Mutating a nanobody against Thermosulfurimonas DsrE

The starting design is a 118-residue nanobody (VHH) with no well-defined position on its target, the sulfur reduction protein DsrE from Thermosulfurimonas. Every structure described here is computed, and every verdict on binding comes from a prediction about the interface, with nothing measured. Residues are numbered sequentially along each chain, without an antibody numbering scheme.

Target sequence: MRVWVVETPEAWDRLKSKLAELPREEKSEVILIKDQGVVRCPRCDPEPFRYLRQFVLDGGRLVICARSLARYGIPETRPPEFFERVPDGEVFLQELRSQGYRVESV

Starting nanobody sequence: QVQLQESGGGLVQAGGSLRLSCAASGYTFSTYAMGWYRQAPGKEREFVAAINKFGRPLYADSVKGRFTISRDNAKNTVYLQMNSLKPEDTAVYYCAAYEGGSGEFGYWGQGTQVTVSS

This is the structural model for those sequences.
């Protein structure tokens, strides 16, 4: 079990590459968008969202930090509904660590 | 073999509501993402909504805030609650089932007509 953490705008391109390398099968990964990663709002750049929709359809969790959205002045409603909001991405990440998730920065 | 049967279509006035149902049989429903697509005359079939096996919904921008997809695994049924209907929503609505990792919806129902009068 692993969580991929997206903390910068540049990480989005690396995330796309990581998703493209995954086998075509059911997903159990968690993607967490936090800190400066939220400034590349998915609705503001719609073409990369095809891979994110596919990931969620295959069972993956796509999570975005509401505190980070607020910090950068982005309405919590702007990301698509298939993003799961959590109040604080760091608290969420620590919960996943306690459950044995391997944390990987993208 | 998966069999899908839609119901709940019909004629409704603009601003009205309609609830579509799709009953699945012949396979384990809980292993599928389920979706709704629609096709108006002379147009390509378009995505409306989907719900993954864990209950996470996805919506087309044109229906967001008006339509709600849900599933009841105990009844092997997926629903589409359609509120604030517009004439532009007029189409044949298709239920579809998606196997994880396949990249596409592989099983389709026969469709149910939804007509929204102005």
């Amino acid at each position: 079990m692993r969580v991929w953490v997206v903390e910068t705008p540049e990480a989005w391109d690396r995330l796309k590459s990581k998703l493209a390398e995954l086998p075509r099968e059911e997903k159990s990964e968690v993607i967490l968008i936090k800190d400066q990663g939220v400034v590349r709002c998915p609705r503001c750049d719609p073409e990369p969202f095809r891979y994110l929709r596919q990931f969620v359809l295959d069972g993956g969790r796509l999570v975005i930090c509401a505190r980070s959205l607020a910090r950068y002045g982005i309405p919590e409603t702007r990301p698509p509904e298939f993003f799961e909001r959590v109040p604080d991405g760091e608290v969420f990440l620590q919960e996943l660590r306690s459950q044995g998730y391997r944390v990987e920065s993208v | 073999q998966v069999q899908l049967q839609e119901s709940g279509g019909g004629l409704v006035q603009a601003g009205g509501s309609l609830r579509l149902s799709c009953a699945a049989s012949g396979y384990t429903f809980s292993t599928y993402a389920m979706g709704w697509y629609r096709q108006a005359p002379g147009k390509e079939r378009e995505f409306v909504a989907a719900i993954n096996k864990f209950g996470r919904p996805l919506y087309a921008d044109s229906v967001k805030g008006r339509f709600t997809i849900s599933r009841d695994n105990a009844k092997n049924t997926v629903y589409l609650q359609m509120n604030s209907l517009k004439p532009e929503d007029t189409a044949v609505y298709y239920c579809a089932a998606y196997e994880g990792g396949s990249g596409e919806f592989g099983y389709w129902g026969q469709g149910t007509q939804v007509t929204v009068s102005s």

Each round mutates the parent sequence, meaning the best design so far, and compares the variant with it.

The first round changes the binder's Arg56 to Ser in CDR2 and Gly103 to Leu in CDR3. Set against the parent sequence, the variant's predicted binding is inferior. One loop gives up a long, positive side chain and the other trades flexibility for hydrophobic bulk. Neither design has a dependable pose, so no contact explains the result, and both mutations are dropped.

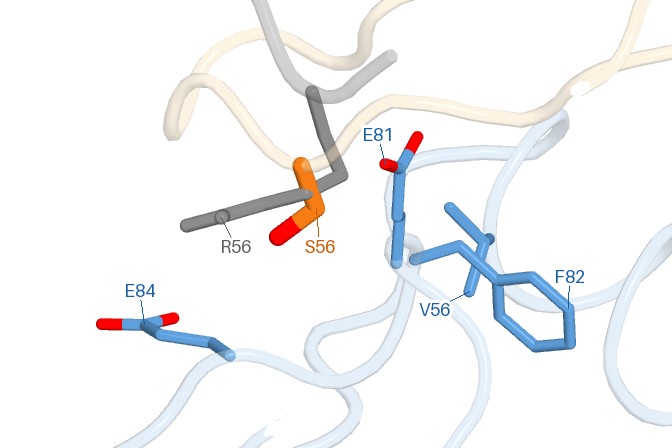
Arg56 to Ser with target Val56, Glu81, Phe82 and Glu84, showing the old side chain in gray, the new one in orange and the target's residues in blue. Dashes in these pictures mark polar contacts in a single prediction; only those that persist from model to model count as bonds in the text.

Carrying Lys53 to Arg in CDR2 and Gly101 to Gln in CDR3, the binder is predicted to bind worse than the parent sequence. The first mutation preserves a positive charge, while the second adds a polar side chain where there was none. The placement remains uncertain, their effects cannot be separated, and the pair is set aside.

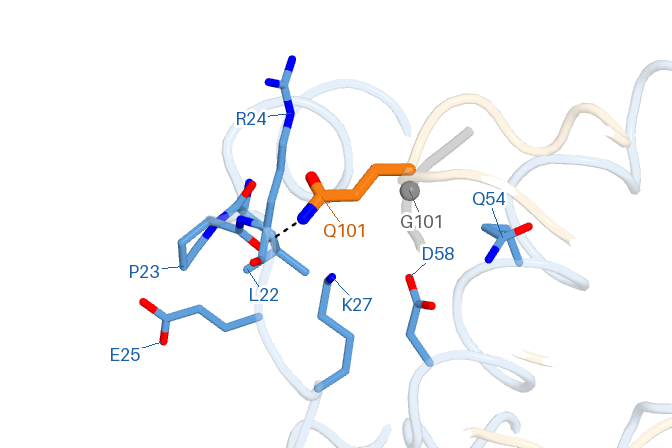
Gly101 to Gln, with the old binder laid onto the new pose, near target Arg24, Glu25, Gln54 and Asp58.

For predicted binding, the binder's Leu58 to Arg is detrimental. This mutation replaces a hydrophobic CDR2 side chain with a charged one that is costly to bury. Without a reliable pose for either design, that is only a possible explanation. Leucine stays.

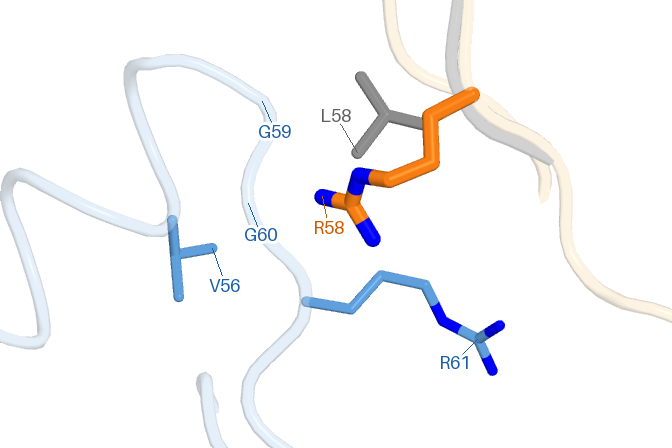
Leu58 to Arg, with the old binder laid onto the new pose, near target Val56, Gly59, Gly60 and Arg61.

Once Ala33 to Ile in CDR1 and Ala50 to Trp in CDR2 are made, the binder is expected to grip the target more loosely than the parent sequence does. Both replace a methyl group with a much larger hydrophobic side chain. The added bulk brings no settled interface to interpret, and both alanines remain.

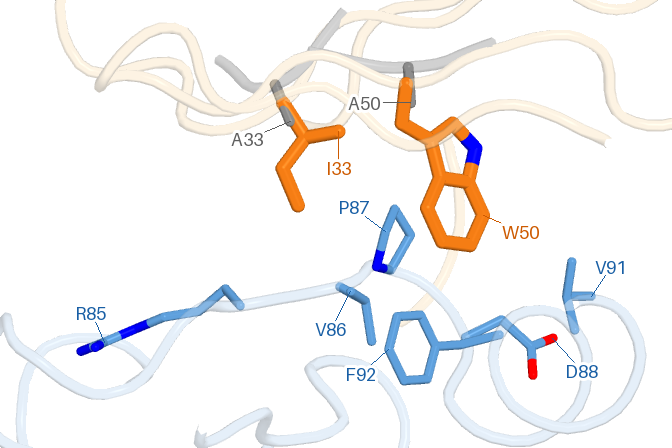
Ala50 to Trp and Ala33 to Ile, with the old binder laid onto the new pose, near target Arg85, Val86, Pro87 and Phe92.

The model estimates that Tyr98 to Asn with Gly103 to Ile, both in the binder's CDR3, diminishes binding. The loop loses an aromatic ring and gains a branched side chain that restricts its backbone. There are still no trustworthy contacts to compare, and the parent sequence is unchanged.

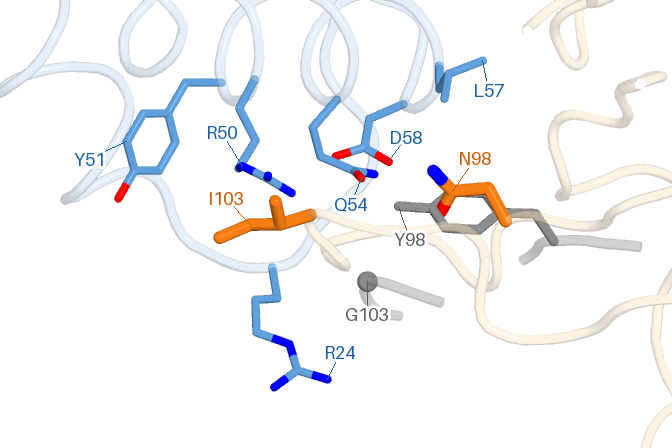
Tyr98 to Asn and Gly103 to Ile, with target Arg24, Gln54, Leu57 and Asp58.

The next variant combines Ala50 to Lys in CDR2 with Gly101 to Tyr in CDR3, and its computed binding is inferior to that of the parent sequence. Two small binder residues become large, one charged and one aromatic. Its position on the target is again unresolved, leaving the cause open, and neither mutation is kept.

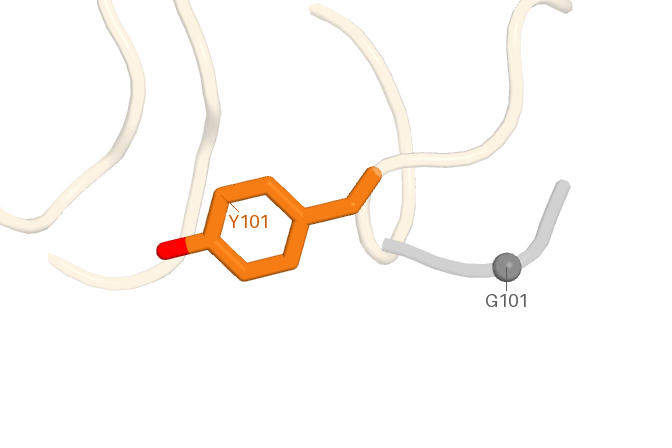
Gly101 to Tyr, with the old binder laid onto the new pose and no target residue close enough to be drawn.

With Gly101 to Pro and Gly103 to Ser, the binder is predicted to bind less well than the parent sequence. Replacing these glycines should narrow the range of shapes open to CDR3, but no convincing pose emerges to show whether that is the cause. Both glycines are retained.

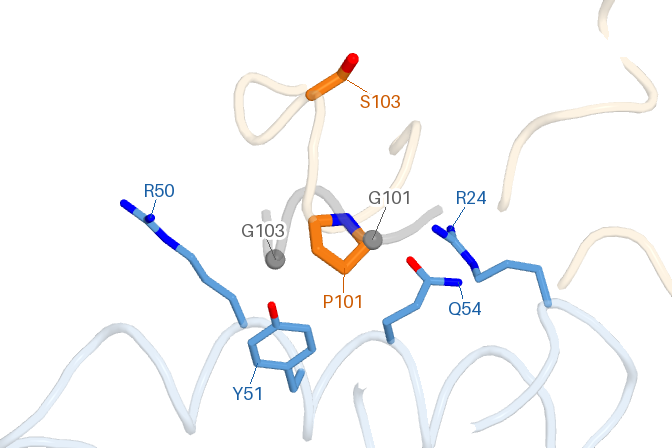
Gly101 to Pro and Gly103 to Ser, with the old binder laid onto the new pose, near target Arg24, Arg50, Tyr51 and Gln54.

Gly100 to Met, also in CDR3, is beneficial for predicted binding. Where the glycine design had no defined placement, this variant has one, with Met100 lying against the target's loop residue Glu26 and helix residue Asp58. Methionine is long, flexible and uncharged, so it can plausibly fit along the carbon portions of these acidic side chains and help anchor the loop. The gain belongs to this single mutation, and the variant becomes the parent sequence.

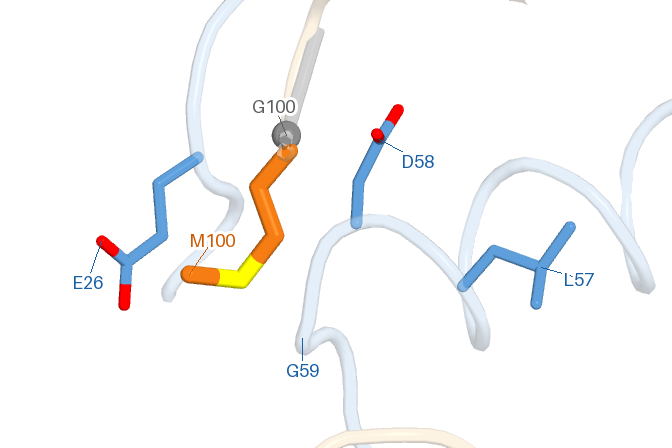
Gly100 to Met, with target Glu26, Leu57, Asp58 and Gly59.

Once Tyr98 to Asp is made in CDR3, the binder is expected to hold the target far more loosely than the parent sequence does. Tyr98 rests against Leu57 and Asp58 of the target's helix and forms a hydrogen bond with Asp58, whereas the variant has no reliable pose. Aspartate lacks the ring and would bring a negative charge toward an acidic partner. The earlier variant with uncharged asparagine here also fared worse, though alongside another mutation, so loss of the ring may be the common problem. Tyrosine stays.

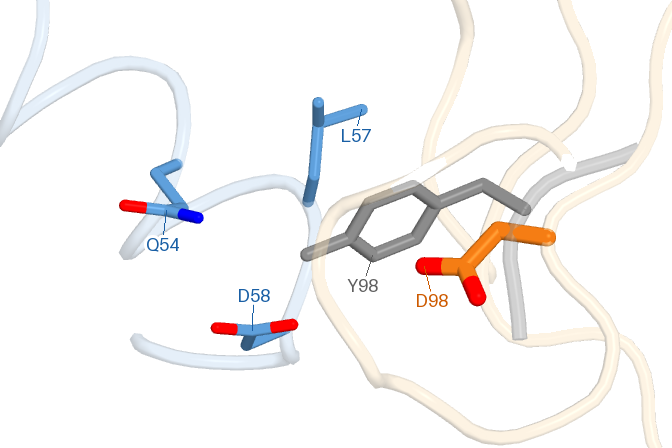
Tyr98 to Asp, with the variant laid onto the earlier design's pose, near target Gln54, Leu57 and Asp58.

By the model's estimate, Glu99 to Asp with Met100 to Pro greatly diminishes binding. In the parent's CDR3, Glu99 makes no steady contact with the target, while Met100 lies on target Glu26 and Asp58. The variant loses its defined placement. Short, rigid proline probably cannot replace methionine's packing, although the shortening at position 99 may contribute. Both are discarded.

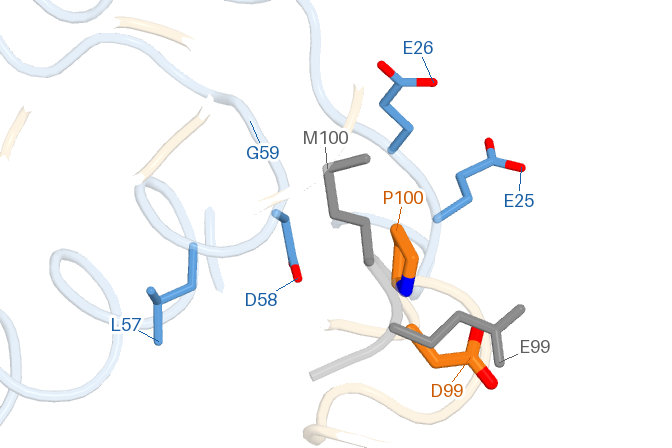
Met100 to Pro and Glu99 to Asp, with target Glu25, Glu26, Leu57 and Asp58.

A variant with Pro57 to Ser in CDR2 and Ser102 to Ala in CDR3 is set against the parent sequence, and its predicted binding is inferior. Pro57 only grazes target Glu81 and Phe82, and Ser102 is just as lightly engaged with target Arg24 and Asp58, yet the pose becomes uncertain. Such faint contacts explain little, and a change in loop shape is one possibility. The parent sequence stands.

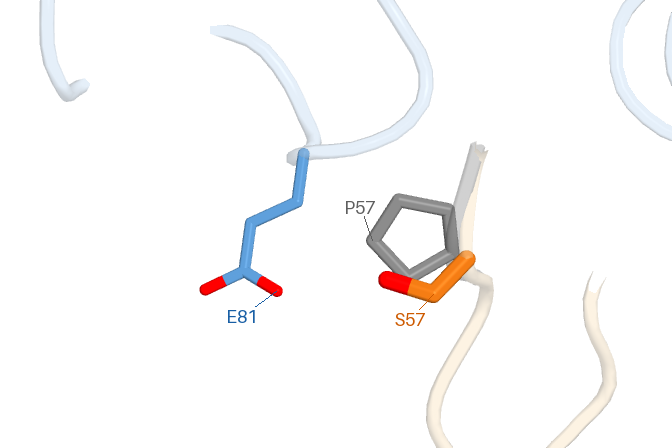
Pro57 to Ser, with target Glu81.

Carrying Asn52 to Tyr in CDR2 and Met100 to Arg in CDR3, the binder is predicted to bind far worse than the parent sequence. Asn52 sits against target Val56 and forms a hydrogen bond with its backbone, a close fit that a bulky ring may be unable to copy. Arginine might seem suited to the target's Glu26 and Asp58, which Met100 covers, but the variant has no dependable pose. Either mutation could be responsible, and neither is kept.

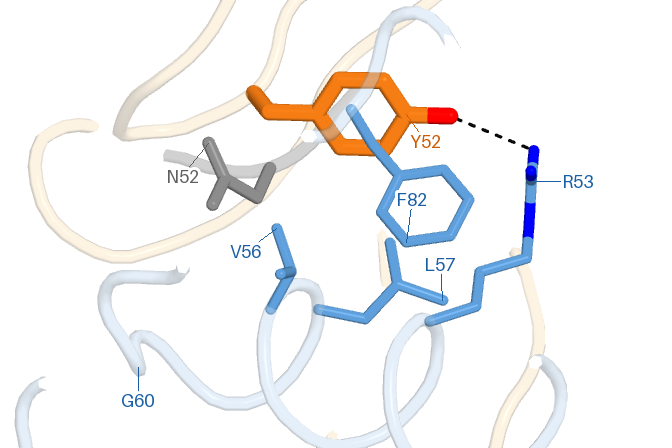
Asn52 to Tyr, with target Arg53, Val56, Leu57 and Phe82.

For computed binding, Phe54 to Tyr in CDR2 with Ser102 to Phe in CDR3 is strongly detrimental. The Phe54 ring lies on target Gly59, where the absence of a side chain allows a close approach, and Ser102 brushes target Arg24 and Asp58. The variant's placement is unresolved. The added hydroxyl or the new ring could disturb the fit, but this round cannot say which, and both are dropped.

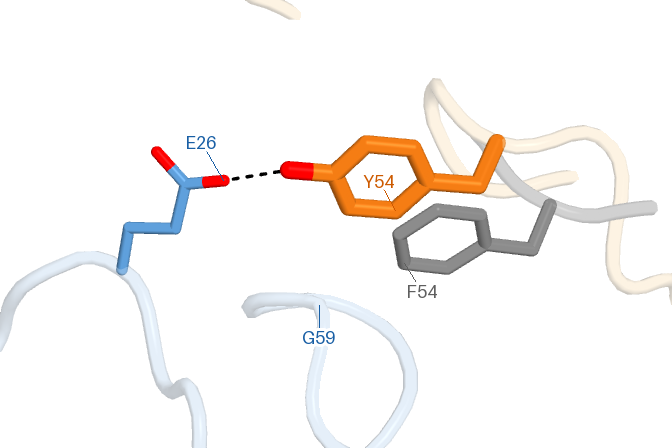
Phe54 to Tyr, with target Glu26 and Gly59.

Once Lys53 to Arg and Tyr59 to His are made in CDR2, the binder is expected to grip the target more tightly than the parent sequence does. Arg53 keeps lysine's salt bridge with target Glu26 and also packs against it, as its broad guanidinium group allows. Tyr59 simply rested on target Glu81, while His59 adds hydrogen bonds to that residue, including one through the backbone. The binder's Gly101 also gains a backbone hydrogen bond to target Gln54. Lys53 to Arg appeared earlier in a poorer variant, with a different partner and parent, so it cannot be credited alone. Both mutations are carried forward.

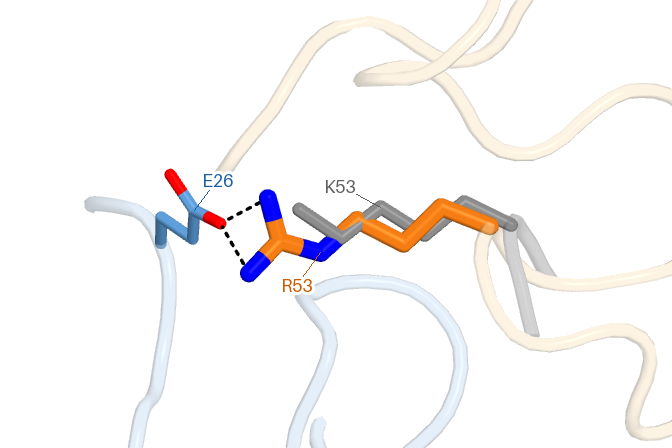
Lys53 to Arg, with target Glu26.

The model estimates that Gly103 to Asn in CDR3 sharply diminishes binding. The glycine makes only glancing contact with target Gln54, and asparagine forms a new hydrogen bond with target Arg24. Elsewhere, however, the binder's Tyr98 stops packing against target Asp58, and its Gly101 loses the backbone bond to Gln54. A side chain here probably reshapes the loop at a cost greater than the new bond repays, which also fits the poorer paired variants containing leucine, isoleucine or serine. Glycine stays.

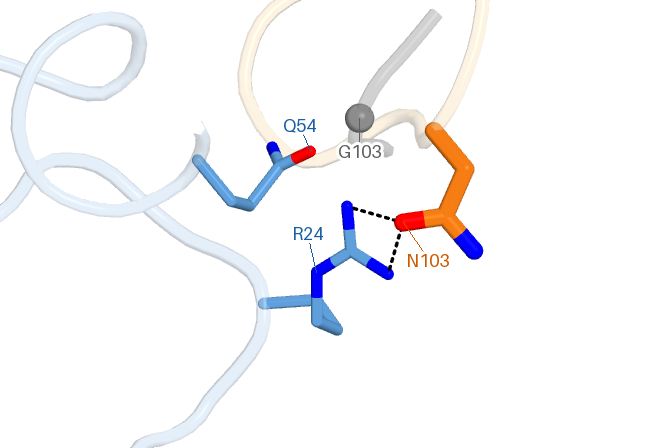
Gly103 to Asn, with target Arg24 and Gln54.

When Thr31 to Arg in CDR1 and His59 to Pro in CDR2 are set against the parent sequence, predicted binding is superior. Thr31 had no steady contact, and Arg31 only just reaches target Glu26. Pro59 still packs on target Glu81 but gives up histidine's hydrogen bonds, and the binder's Gly101 loses a backbone bond to target Arg24. In exchange, the binder's Leu58 settles against target Val56 and Leu57, and framework Asp61 forms a salt bridge with target Arg43. Proline may stiffen this stretch in a useful shape, and arginine may add attraction to the acidic loop, but neither is tested alone. Both are kept.

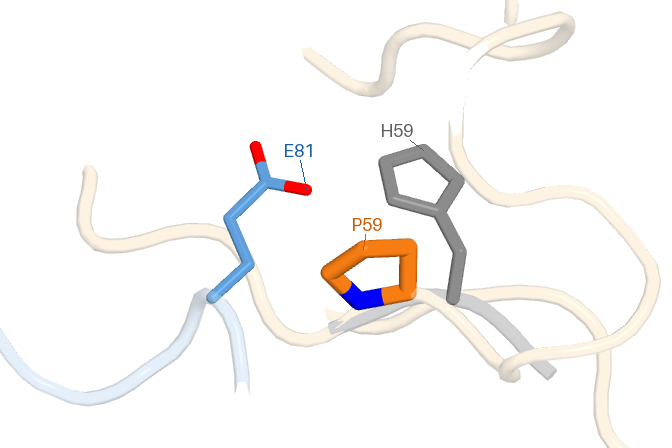
His59 to Pro, with target Glu81.

This last variant is the best design overall. It differs from the start by Thr31 to Arg, Lys53 to Arg, Tyr59 to Pro and Gly100 to Met, and it is predicted to bind far better, with a confidently modelled interface.

Final nanobody sequence: QVQLQESGGGLVQAGGSLRLSCAASGYTFSRYAMGWYRQAPGKEREFVAAINRFGRPLPADSVKGRFTISRDNAKNTVYLQMNSLKPEDTAVYYCAAYEMGSGEFGYWGQGTQVTVSS

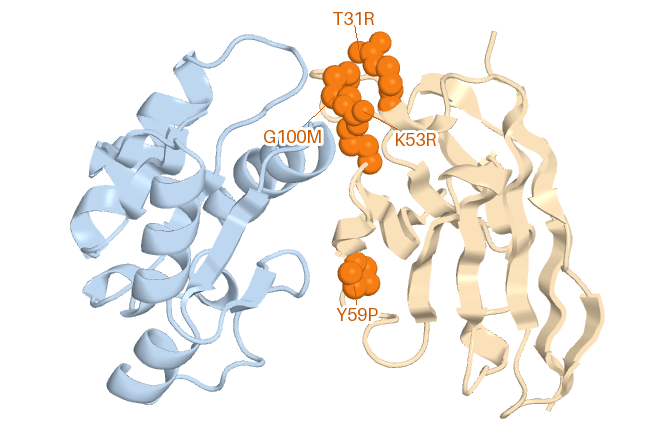
The whole final complex, with the target in pale blue, the binder in pale orange and the side chains that differ from the start as orange spheres.

The predictions favor a binder that covers the target's helix from Arg53 to Asp58 with largely hydrophobic side chains. The binder's Ala33, Leu58, Tyr98 and Phe105 gather around target Leu57, while its Leu58 also reaches target Arg53, Val56 and Phe82. Framework Phe47 lies on target Arg53, and the binder's Phe54 on target Gly59. Single mutations give the clearest support for an aromatic residue at binder position 98, a hydrophobic one at 58, a long uncharged methionine at 100 against target Glu25, Glu26 and Asp58, and glycine at 103.

Around this core, the models favor matched polar groups. The binder's Asn52 bonds to the backbone of target Val56, and its Gly101 makes backbone bonds with target Gln54 and Asp58. Binder Arg53, Arg56 and Asp61 pair with target Glu26, Glu84 and Arg43 respectively, although framework Lys64 leaves a like charge near Arg43. At target Glu81, packing by the binder's Pro57 and Pro59 appears sufficient without hydrogen bonds. The predictions argue against putting a charge in place of the binder's Leu58 or Tyr98, against replacing its Gly103 to win an extra hydrogen bond and, less certainly because those mutations came in pairs, against removing Met100 or enlarging Asn52, Gly101 or Ser102.